# A nanobody interface on a Psychrobacter alpha/beta hydrolase

The nanobody covers a surface of an alpha/beta hydrolase from an unclassified Psychrobacter where an exposed strand runs between helices, presenting backbone groups alongside polar and nonpolar side chains. All structures and binding effects described here are computed, and none has been measured.

Target sequence: MSLCWAIYGRVRGSTYRAQTPELLLSLTLLETSADPEDPKNIPQYRKLVKAIRWLGMKRVSNKVMPIMFGSTFLADKLRKSDRKQWLTMLQSNRKGGVVKATMGVIERTGTYEQLGEITTPTLIVVGDEDAATPYAKSERMHFAIAGSKLAIIKGAGHTSTVEEPDQVNQVLRQFLESCA

Starting nanobody: QVQLQESGGGLVQAGGSLTLSCAVSGLVPDINRTGWFRQAPGKEREFVAAIVLVPGSTYYTDSVKGRFTISRDNAKNTVFLQMNSLKPEDTAVYYCAAETNRLIPRRLTEKDFSYWGQGTQVTVSS

Structure prediction before any mutation:
Amino acid sequence: MSLCWAIYGRVRGSTYRAQTPELLLSLTLLETSADPEDPKNIPQYRKLVKAIRWLGMKRVSNKVMPIMFGSTFLADKLRKSDRKQWLTMLQSNRKGGVVKATMGVIERTGTYEQLGEITTPTLIVVGDEDAATPYAKSERMHFAIAGSKLAIIKGAGHTSTVEEPDQVNQVLRQFLESCA
Amino acid sequence: QVQLQESGGGLVQAGGSLTLSCAVSGLVPDINRTGWFRQAPGKEREFVAAIVLVPGSTYYTDSVKGRFTISRDNAKNTVFLQMNSLKPEDTAVYYCAAETNRLIPRRLTEKDFSYWGQGTQVTVSS
Repeated sequence: MSLCWAIYGRVRGSTYRAQTPELLLSLTLLETSADPEDPKNIPQYRKLVKAIRWLGMKRVSNKVMPIMFGSTFLADKLRKSDRKQWLTMLQSNRKGGVVKATMGVIERTGTYEQLGEITTPTLIVVGDEDAATPYAKSERMHFAIAGSKLAIIKGAGHTSTVEEPDQVNQVLRQFLESCA
Repeated sequence: QVQLQESGGGLVQAGGSLTLSCAVSGLVPDINRTGWFRQAPGKEREFVAAIVLVPGSTYYTDSVKGRFTISRDNAKNTVFLQMNSLKPEDTAVYYCAAETNRLIPRRLTEKDFSYWGQGTQVTVSS
């Protein structure tokens, strides 16, 4: 019998397992990183925080969309209603909460050195258009976690479960079957 | 069905250069990595270099780092191995290989590659 589950997230999600390793049968890391945010991106995120505070979410949401989603999803004429739905949801977020989440990105510390402790079967998933946590971040985790597998989701940015759900479901299903 | 065809092998003097090409044909929507392996006489086949087709990350065995460069022509489905500063120890049959695994393993062994070319001979004279 296999007990497998997925853990989503940003940097904080990558450290979640360390507390109860004996209970985990498998681990999935989706669009995340074990590193501090790239220093060259910090000014852009600080400008975004300032824009959210002074202008509100409605004025900045179009600038957030290419951080969350890849160009394939953003340009796909068949998914216009999906993009509109996500844009509306982003605009409905309270700006205080979005500011806190963005400050978390700016302030996060690395967890890379703790990855060597993971002995659980691990799947790492990254979109090939992910600008927020590019492939190199997933490659580093792949190197650090013995026995891990890496899946690249083609046509997906930072939100591959929304952008390419069939590909993600397929790789997750294949991985969970290998855990049995 | 994937077909891989190597070309560009031959005889070259030590210190010289060669460029190997691997043309990929057939219906191959899911190739994730393409690589080069080599087999010297009396030895097991060994990994040389690989490229992840998107985003283009490259990997090399230690003995060729700084001398060999793997690259890809996206428009022609062709992968290249530029071999510079060739040594007699580089003499081998060079094989192009493709990996279609959706779950990419950490290691780069021949078991992880599903499709193989026929090989091209590279001979480096001293």

Numbering is sequential along each chain and follows no antibody scheme. In the starting model, CDR3 residue Leu103 lies against target Lys149, Val171, Gln174 and Phe175. Its neighbour Ile104 forms a backbone-to-backbone hydrogen bond with target Leu150, while binder Arg102 and Arg106 reach the flanking helices. CDR2 meets target Asp128, Tyr135 and Glu139, and the backbone of CDR1 residue Ile31 bonds to target Lys154. Each variant is built on and compared with the baseline, the best design up to that point.

## CDR3 and the neighbouring loops

P29Y with I104Q underperforms the starting design in silico. Binder Pro29 in CDR1 only grazes target Lys154, whereas Ile104 rests against target Leu150 and Ile152 and bonds through its backbone to His142 and Leu150. The variant cannot be placed reliably. Polar glutamine may suit that aliphatic patch poorly, although the two mutations are not separated.

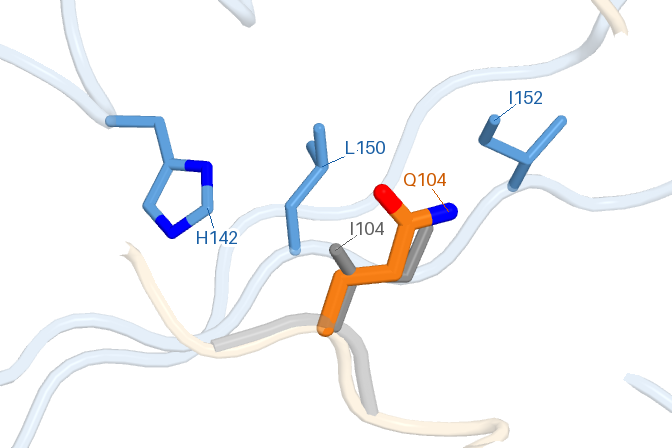
I104Q beside target His142, Leu150 and Ile152, with the old side chain gray, the new one orange and target residues blue. Only one of the repeated predictions is pictured each time, with dashes for its possible hydrogen bonds; the description keeps to bonds found in a majority of the models.

Predicted affinity decreases with the CDR3 pair R102Y and T109R. In the baseline, binder Arg102 hydrogen-bonds to target Gln170, and Thr109 has no stable partner. No dependable arrangement emerges for the variant, so the contacts do not reveal which mutation is responsible.

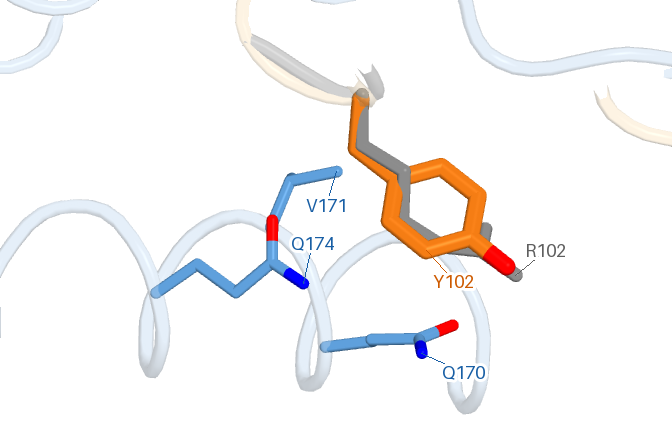
R102Y with target Gln170, Val171 and Gln174.

Together, V52K, L103F and R106Q are expected to reduce affinity. Binder Val52 in CDR2 only brushes the target, but Leu103 sits between strand and helix, and Arg106 lies along target His142, Phe143 and Ala146, bonding to the Phe143 backbone. The variant's binding mode is unresolved. Added charge at 52, bulk at 103 or shorter reach at 106 could each contribute.

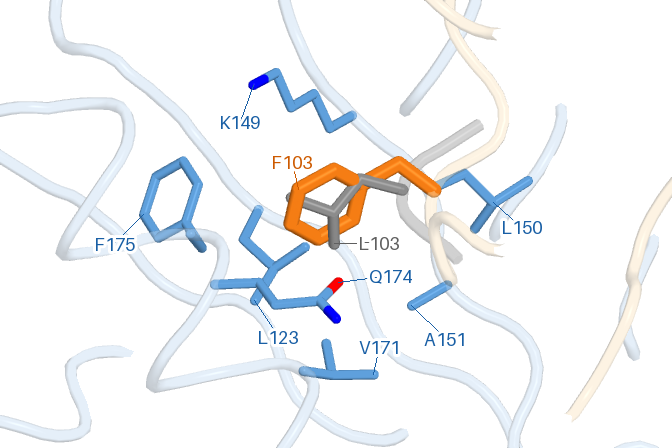
L103F among target residues including Leu123, Lys149, Val171, Gln174 and Phe175.

For P55I, L103A and R106F, predicted binding is weaker. Binder Pro55 in CDR2 originally leans on target Tyr135, and the new contacts cannot be assigned with confidence. Alanine removes most of the nonpolar surface of Leu103, and phenylalanine lacks the side-chain hydrogen-bond donors of Arg106, making either a plausible cause.

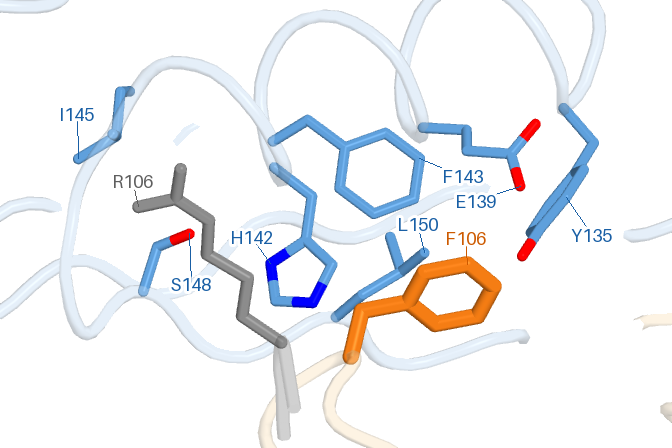
R106F with target residues including Glu139, His142 and Phe143.

Combining P55H, S57R and R102E leaves predicted affinity about the same. Binder His55 retains the contact with target Tyr135, and Arg57 forms a salt bridge to target Glu139, which serine hardly reaches. Binder Glu102 loses the bond to target Gln170. Gain and loss may cancel, or both may be small. The starting design remains the baseline.

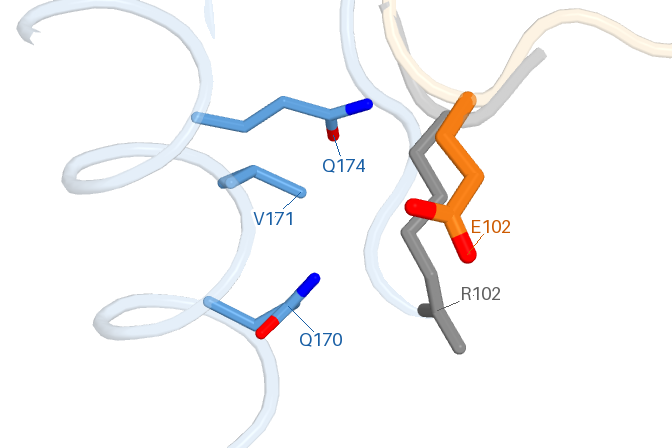
R102E near target Gln170, Val171 and Gln174.

## CDR3 along the exposed strand

R106K alone decreases predicted affinity. Binder Arg106 bonds to target His142 through its backbone and also to the backbone of target Phe143, whereas the lysine variant has no well-defined placement. Positive charge is conserved, which suggests that this helix end favors the reach, flat shape or multiple donors of arginine's guanidinium group.

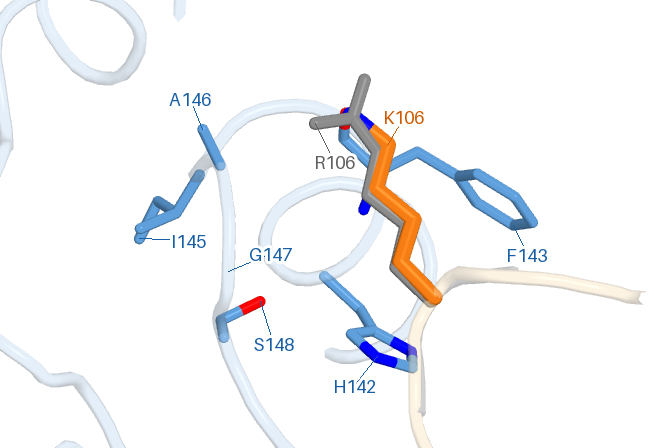
R106K beside target His142, Phe143 and the loop from Ile145 to Ser148.

With L103Q, predicted binding is weaker. Binder Leu103 normally nestles among target Val171, Phe175, Lys149 and Gln174, and the glutamine variant yields no trustworthy complex. An amide in this largely nonpolar recess would probably shed water without finding good replacement hydrogen bonds.

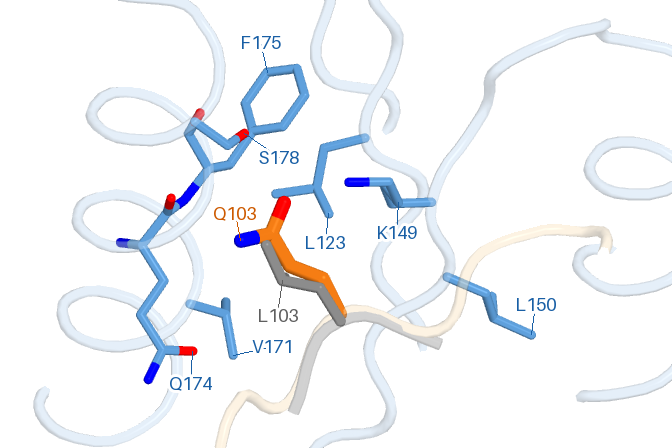
L103Q with target residues including Lys149, Val171, Gln174 and Phe175.

The variant carrying V52L, R102F and P105A roughly matches the baseline in silico and is not retained. Binder Phe102 exchanges the hydrogen bond to target Gln170 for packing against Gln170 and Val171, plus a backbone bond to Gln174. Binder positions 52 and 105 stay marginal, while Leu103 and Ile104 lose contact with target Val171 and Ile152, respectively. Arginine thus appears dispensable at 102.

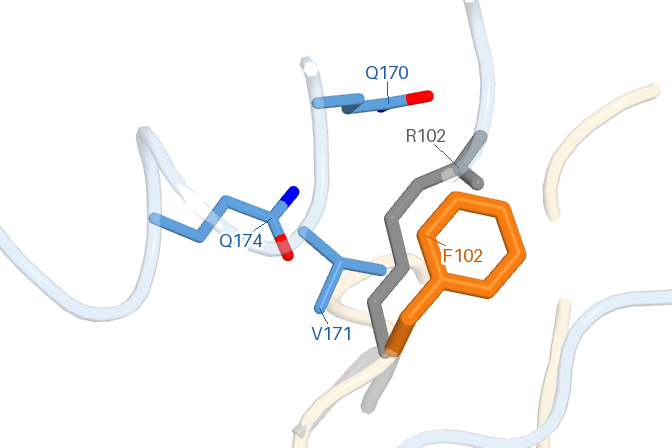
R102F alongside target Gln170, Val171 and Gln174.

L103I, I104W and R106Y jointly underperform in silico. All three replace central CDR3 residues that span the target from His142 across Leu150 to Phe175, and the resulting orientation is uncertain. Large aromatic rings might disturb the loop's backbone hydrogen bonds, but no single mutation can be blamed.

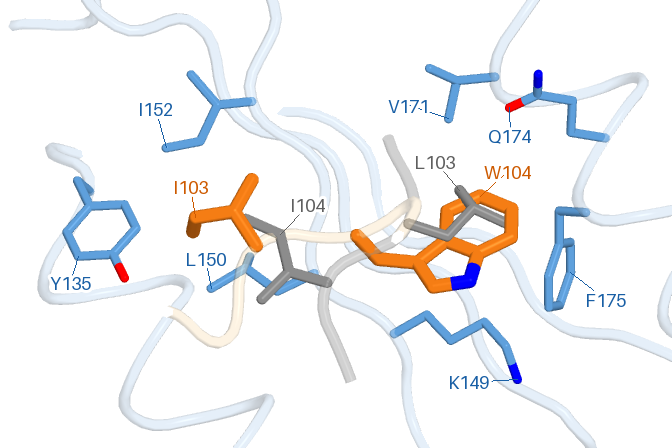
I104W and L103I with target residues including Tyr135, Leu150, Ile152 and Phe175.

## The Tyr135 helix and the adjacent strand

Predicted affinity increases with D30Y, P55V and E110P, and this variant becomes the baseline. Binder Val55 meets target Tyr135 as proline does, position 30 shifts from grazing target Lys154 to grazing Ile152, and CDR3 position 110 still lacks a steady partner. Binder Arg102 gains hydrogen bonds to target Gln167 and the Ile152 backbone. The loops may settle differently, although the contribution of each mutation is unknown.

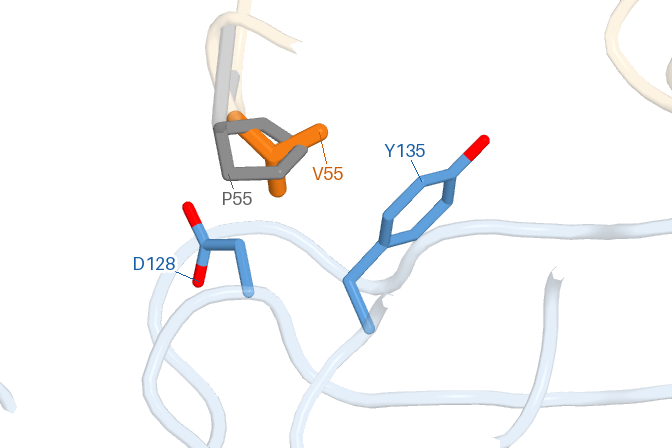
P55V beside target Asp128 and Tyr135.

Y59F, R102K and I104R are expected to reduce affinity sharply. In the baseline, CDR2 residue Tyr59 hydrogen-bonds to target Tyr135 and Glu139, Arg102 engages target Ile152, Gln167 and Val171, and Ile104 covers target Leu150 and Ile152. No credible placement results. Loss of the tyrosine hydroxyl, altered bonding at 102 and a charge on the aliphatic patch are all possible causes.

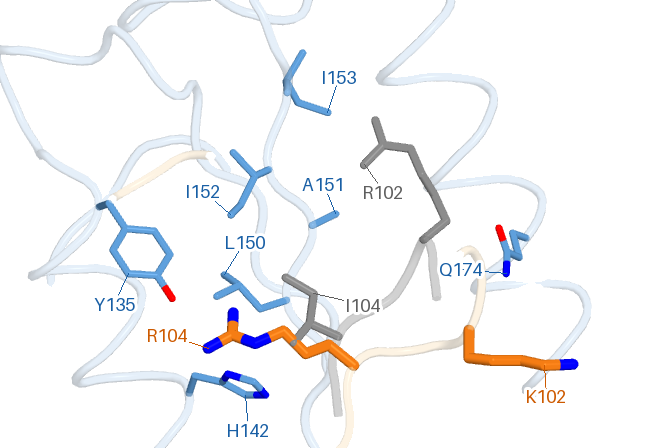
R102K and I104R, laid onto the earlier design's pose, near target His142, Leu150, Ile152 and Gln174.

With N32L, V55Y and I104V, predicted binding is much weaker. Binder Asn32 in CDR1 only skims target Ile152, while Val55 contacts target Tyr135 and Ile104 lies on the strand. The new interface is undetermined. Valine may be too short at 104 or tyrosine too large at 55, and an effect of Leu32 cannot be excluded.

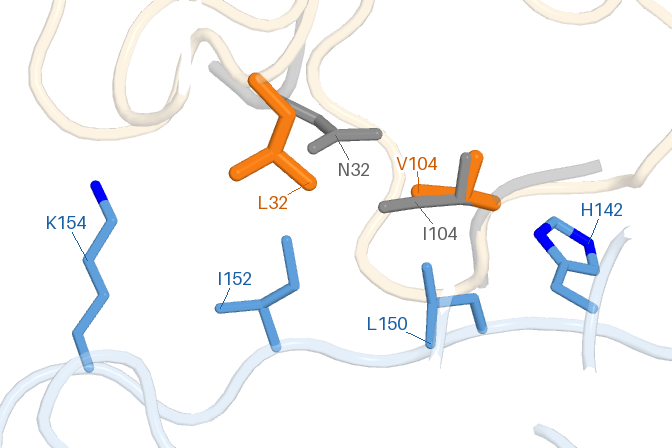
I104V and N32L with target His142, Leu150, Ile152 and Lys154.

S57K produces essentially no change in predicted affinity. In this baseline, binder Ser57 touches target Tyr135 and hydrogen-bonds to Glu139. Lysine contacts both and forms a salt bridge with Glu139, while binder Val55 gains contact with target Ile152. As may also hold for Arg57 earlier, the ion pair perhaps only repays the cost of desolvating and ordering a long side chain. Serine is kept.

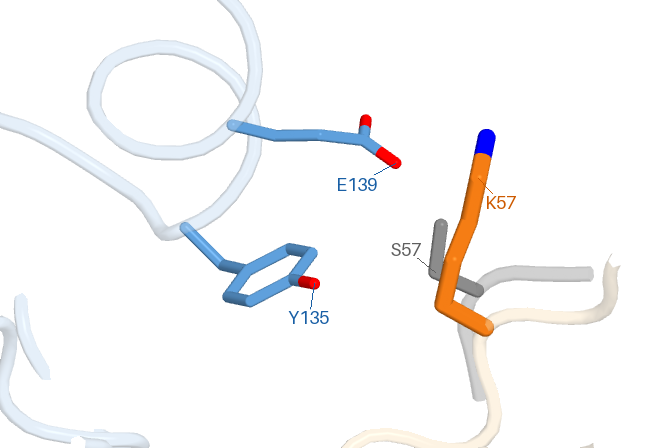
S57K next to target Tyr135 and Glu139.

## The Phe175 recess and the flanks of CDR3

L103S greatly underperforms the baseline in silico. The contacts of binder Leu103 with target Lys149, Val171, Gln174 and Phe175 give way to an ill-defined complex. Serine is both small and polar, so this result, like L103Q, suggests that the recess needs a substantial hydrophobic occupant.

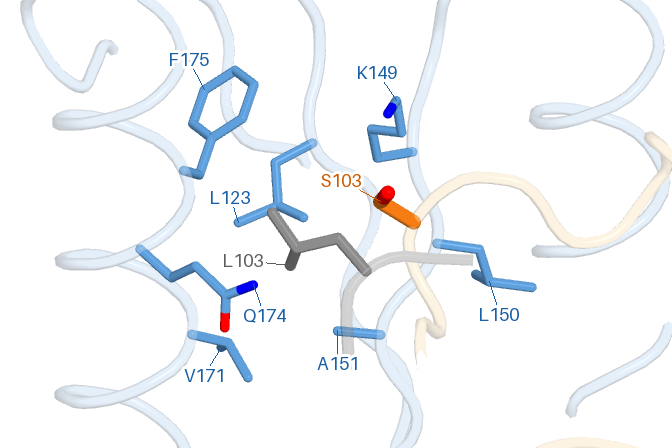
L103S, laid onto the earlier design's pose, among target residues including Lys149, Val171, Gln174 and Phe175.

Y30S with R102P is expected to enhance affinity, and both mutations are carried forward. Binder Ser30 has no persistent contact, where tyrosine brushes target Ile152. Binder Pro102 gives up arginine's bonds to target Ile152 and Gln167 and only lightly meets Leu150, Ala151, Val171 and Gln174. The contacts do not explain the gain. Proline might hold the loop in shape beside Leu103, but its effect is not isolated.

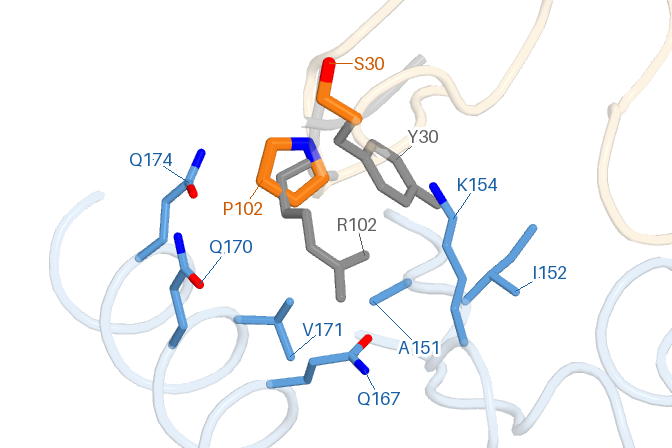
R102P and Y30S with target residues including Ile152, Lys154, Gln167, Val171 and Gln174.

Predicted affinity decreases with V55G and L103I. Binder Ile103 keeps leucine's partners and adds target Leu123, but Gly55 loses target Tyr135. Binder Ser57 and Tyr59 also lose their packing and hydrogen bond with that tyrosine, although Val54 now reaches it and Asn32 meets target Ile152. A loosened CDR2 is a reasonable explanation, though isoleucine's different branching could also carry a cost.

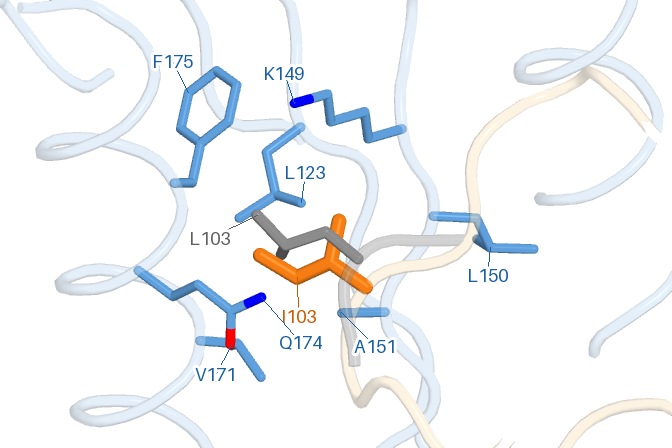
L103I amid target residues including Leu123, Lys149, Val171, Gln174 and Phe175.

With R107L, predicted binding is stronger, and the mutation is retained. Neither side chain at this CDR3 position contacts the target steadily. Binder Val55, Pro102 and Arg106 gain packing with target Ile152, Val171 and Ala146, respectively, while Leu103 loses target Val171 and Ile104 loses target Ile152. The benefit is presumably indirect, perhaps through loop conformation or removal of a charge.

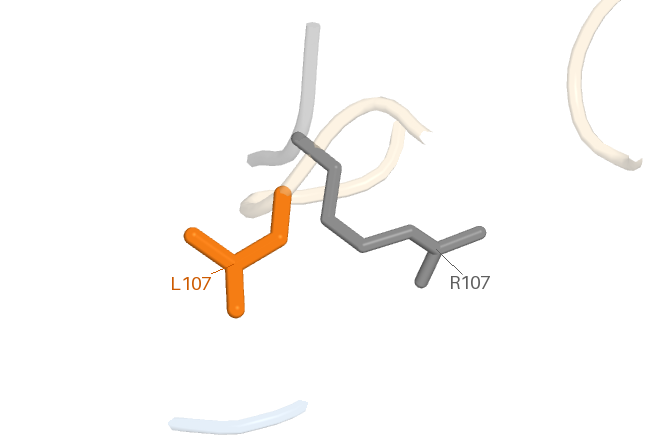
R107L, with no target residue close enough to be drawn.

## The interface as a whole

The best design carries D30S, P55V, R102P, R107L and E110P relative to the start. It far outperforms the starting nanobody in silico, and its interface is modelled with moderate confidence.

Final nanobody: QVQLQESGGGLVQAGGSLTLSCAVSGLVPSINRTGWFRQAPGKEREFVAAIVLVVGSTYYTDSVKGRFTISRDNAKNTVFLQMNSLKPEDTAVYYCAAETNPLIPRLLTPKDFSYWGQGTQVTVSS

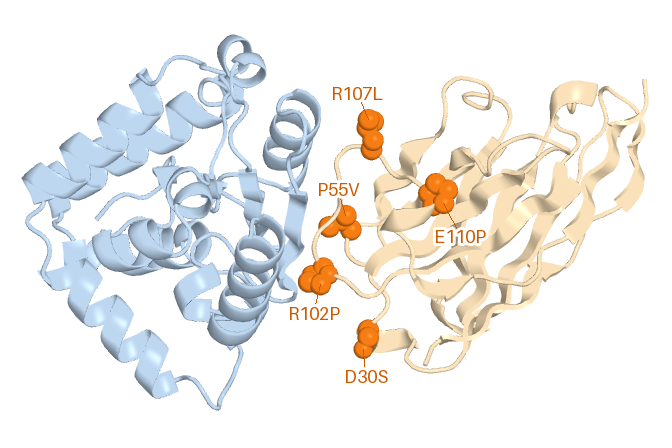
The whole final complex, with the target pale blue, the binder pale orange and side chains that differ from the start as orange spheres.

The predictions favor a CDR3 built around Leu103, Ile104 and Arg106. Leucine supplies hydrophobic bulk against target Lys149, Gln174 and Phe175. Isoleucine covers target His142 and Leu150 while its backbone bonds to both, and arginine engages target His142, Phe143 and Ala146. Single mutations argue against polar residues at 103 and even lysine at 106. Every replacement at 104 underperforms in silico, though always alongside other mutations.

In CDR2, the models favor compact nonpolar residues at 54 and 55, facing target Asp128, Tyr135, Ile152 and Lys154, with Tyr59 hydrogen-bonding to target Tyr135 and Glu139. Glycine and tyrosine at 55 warrant caution, although neither is tested alone, and a salt bridge from binder position 57 brings no evident predicted benefit. Position 102 is more permissive. The preferred combination has proline there and at 110, serine at 30 and leucine at 107, so residues that may shape the loops deserve attention even when they make little or no contact with the target.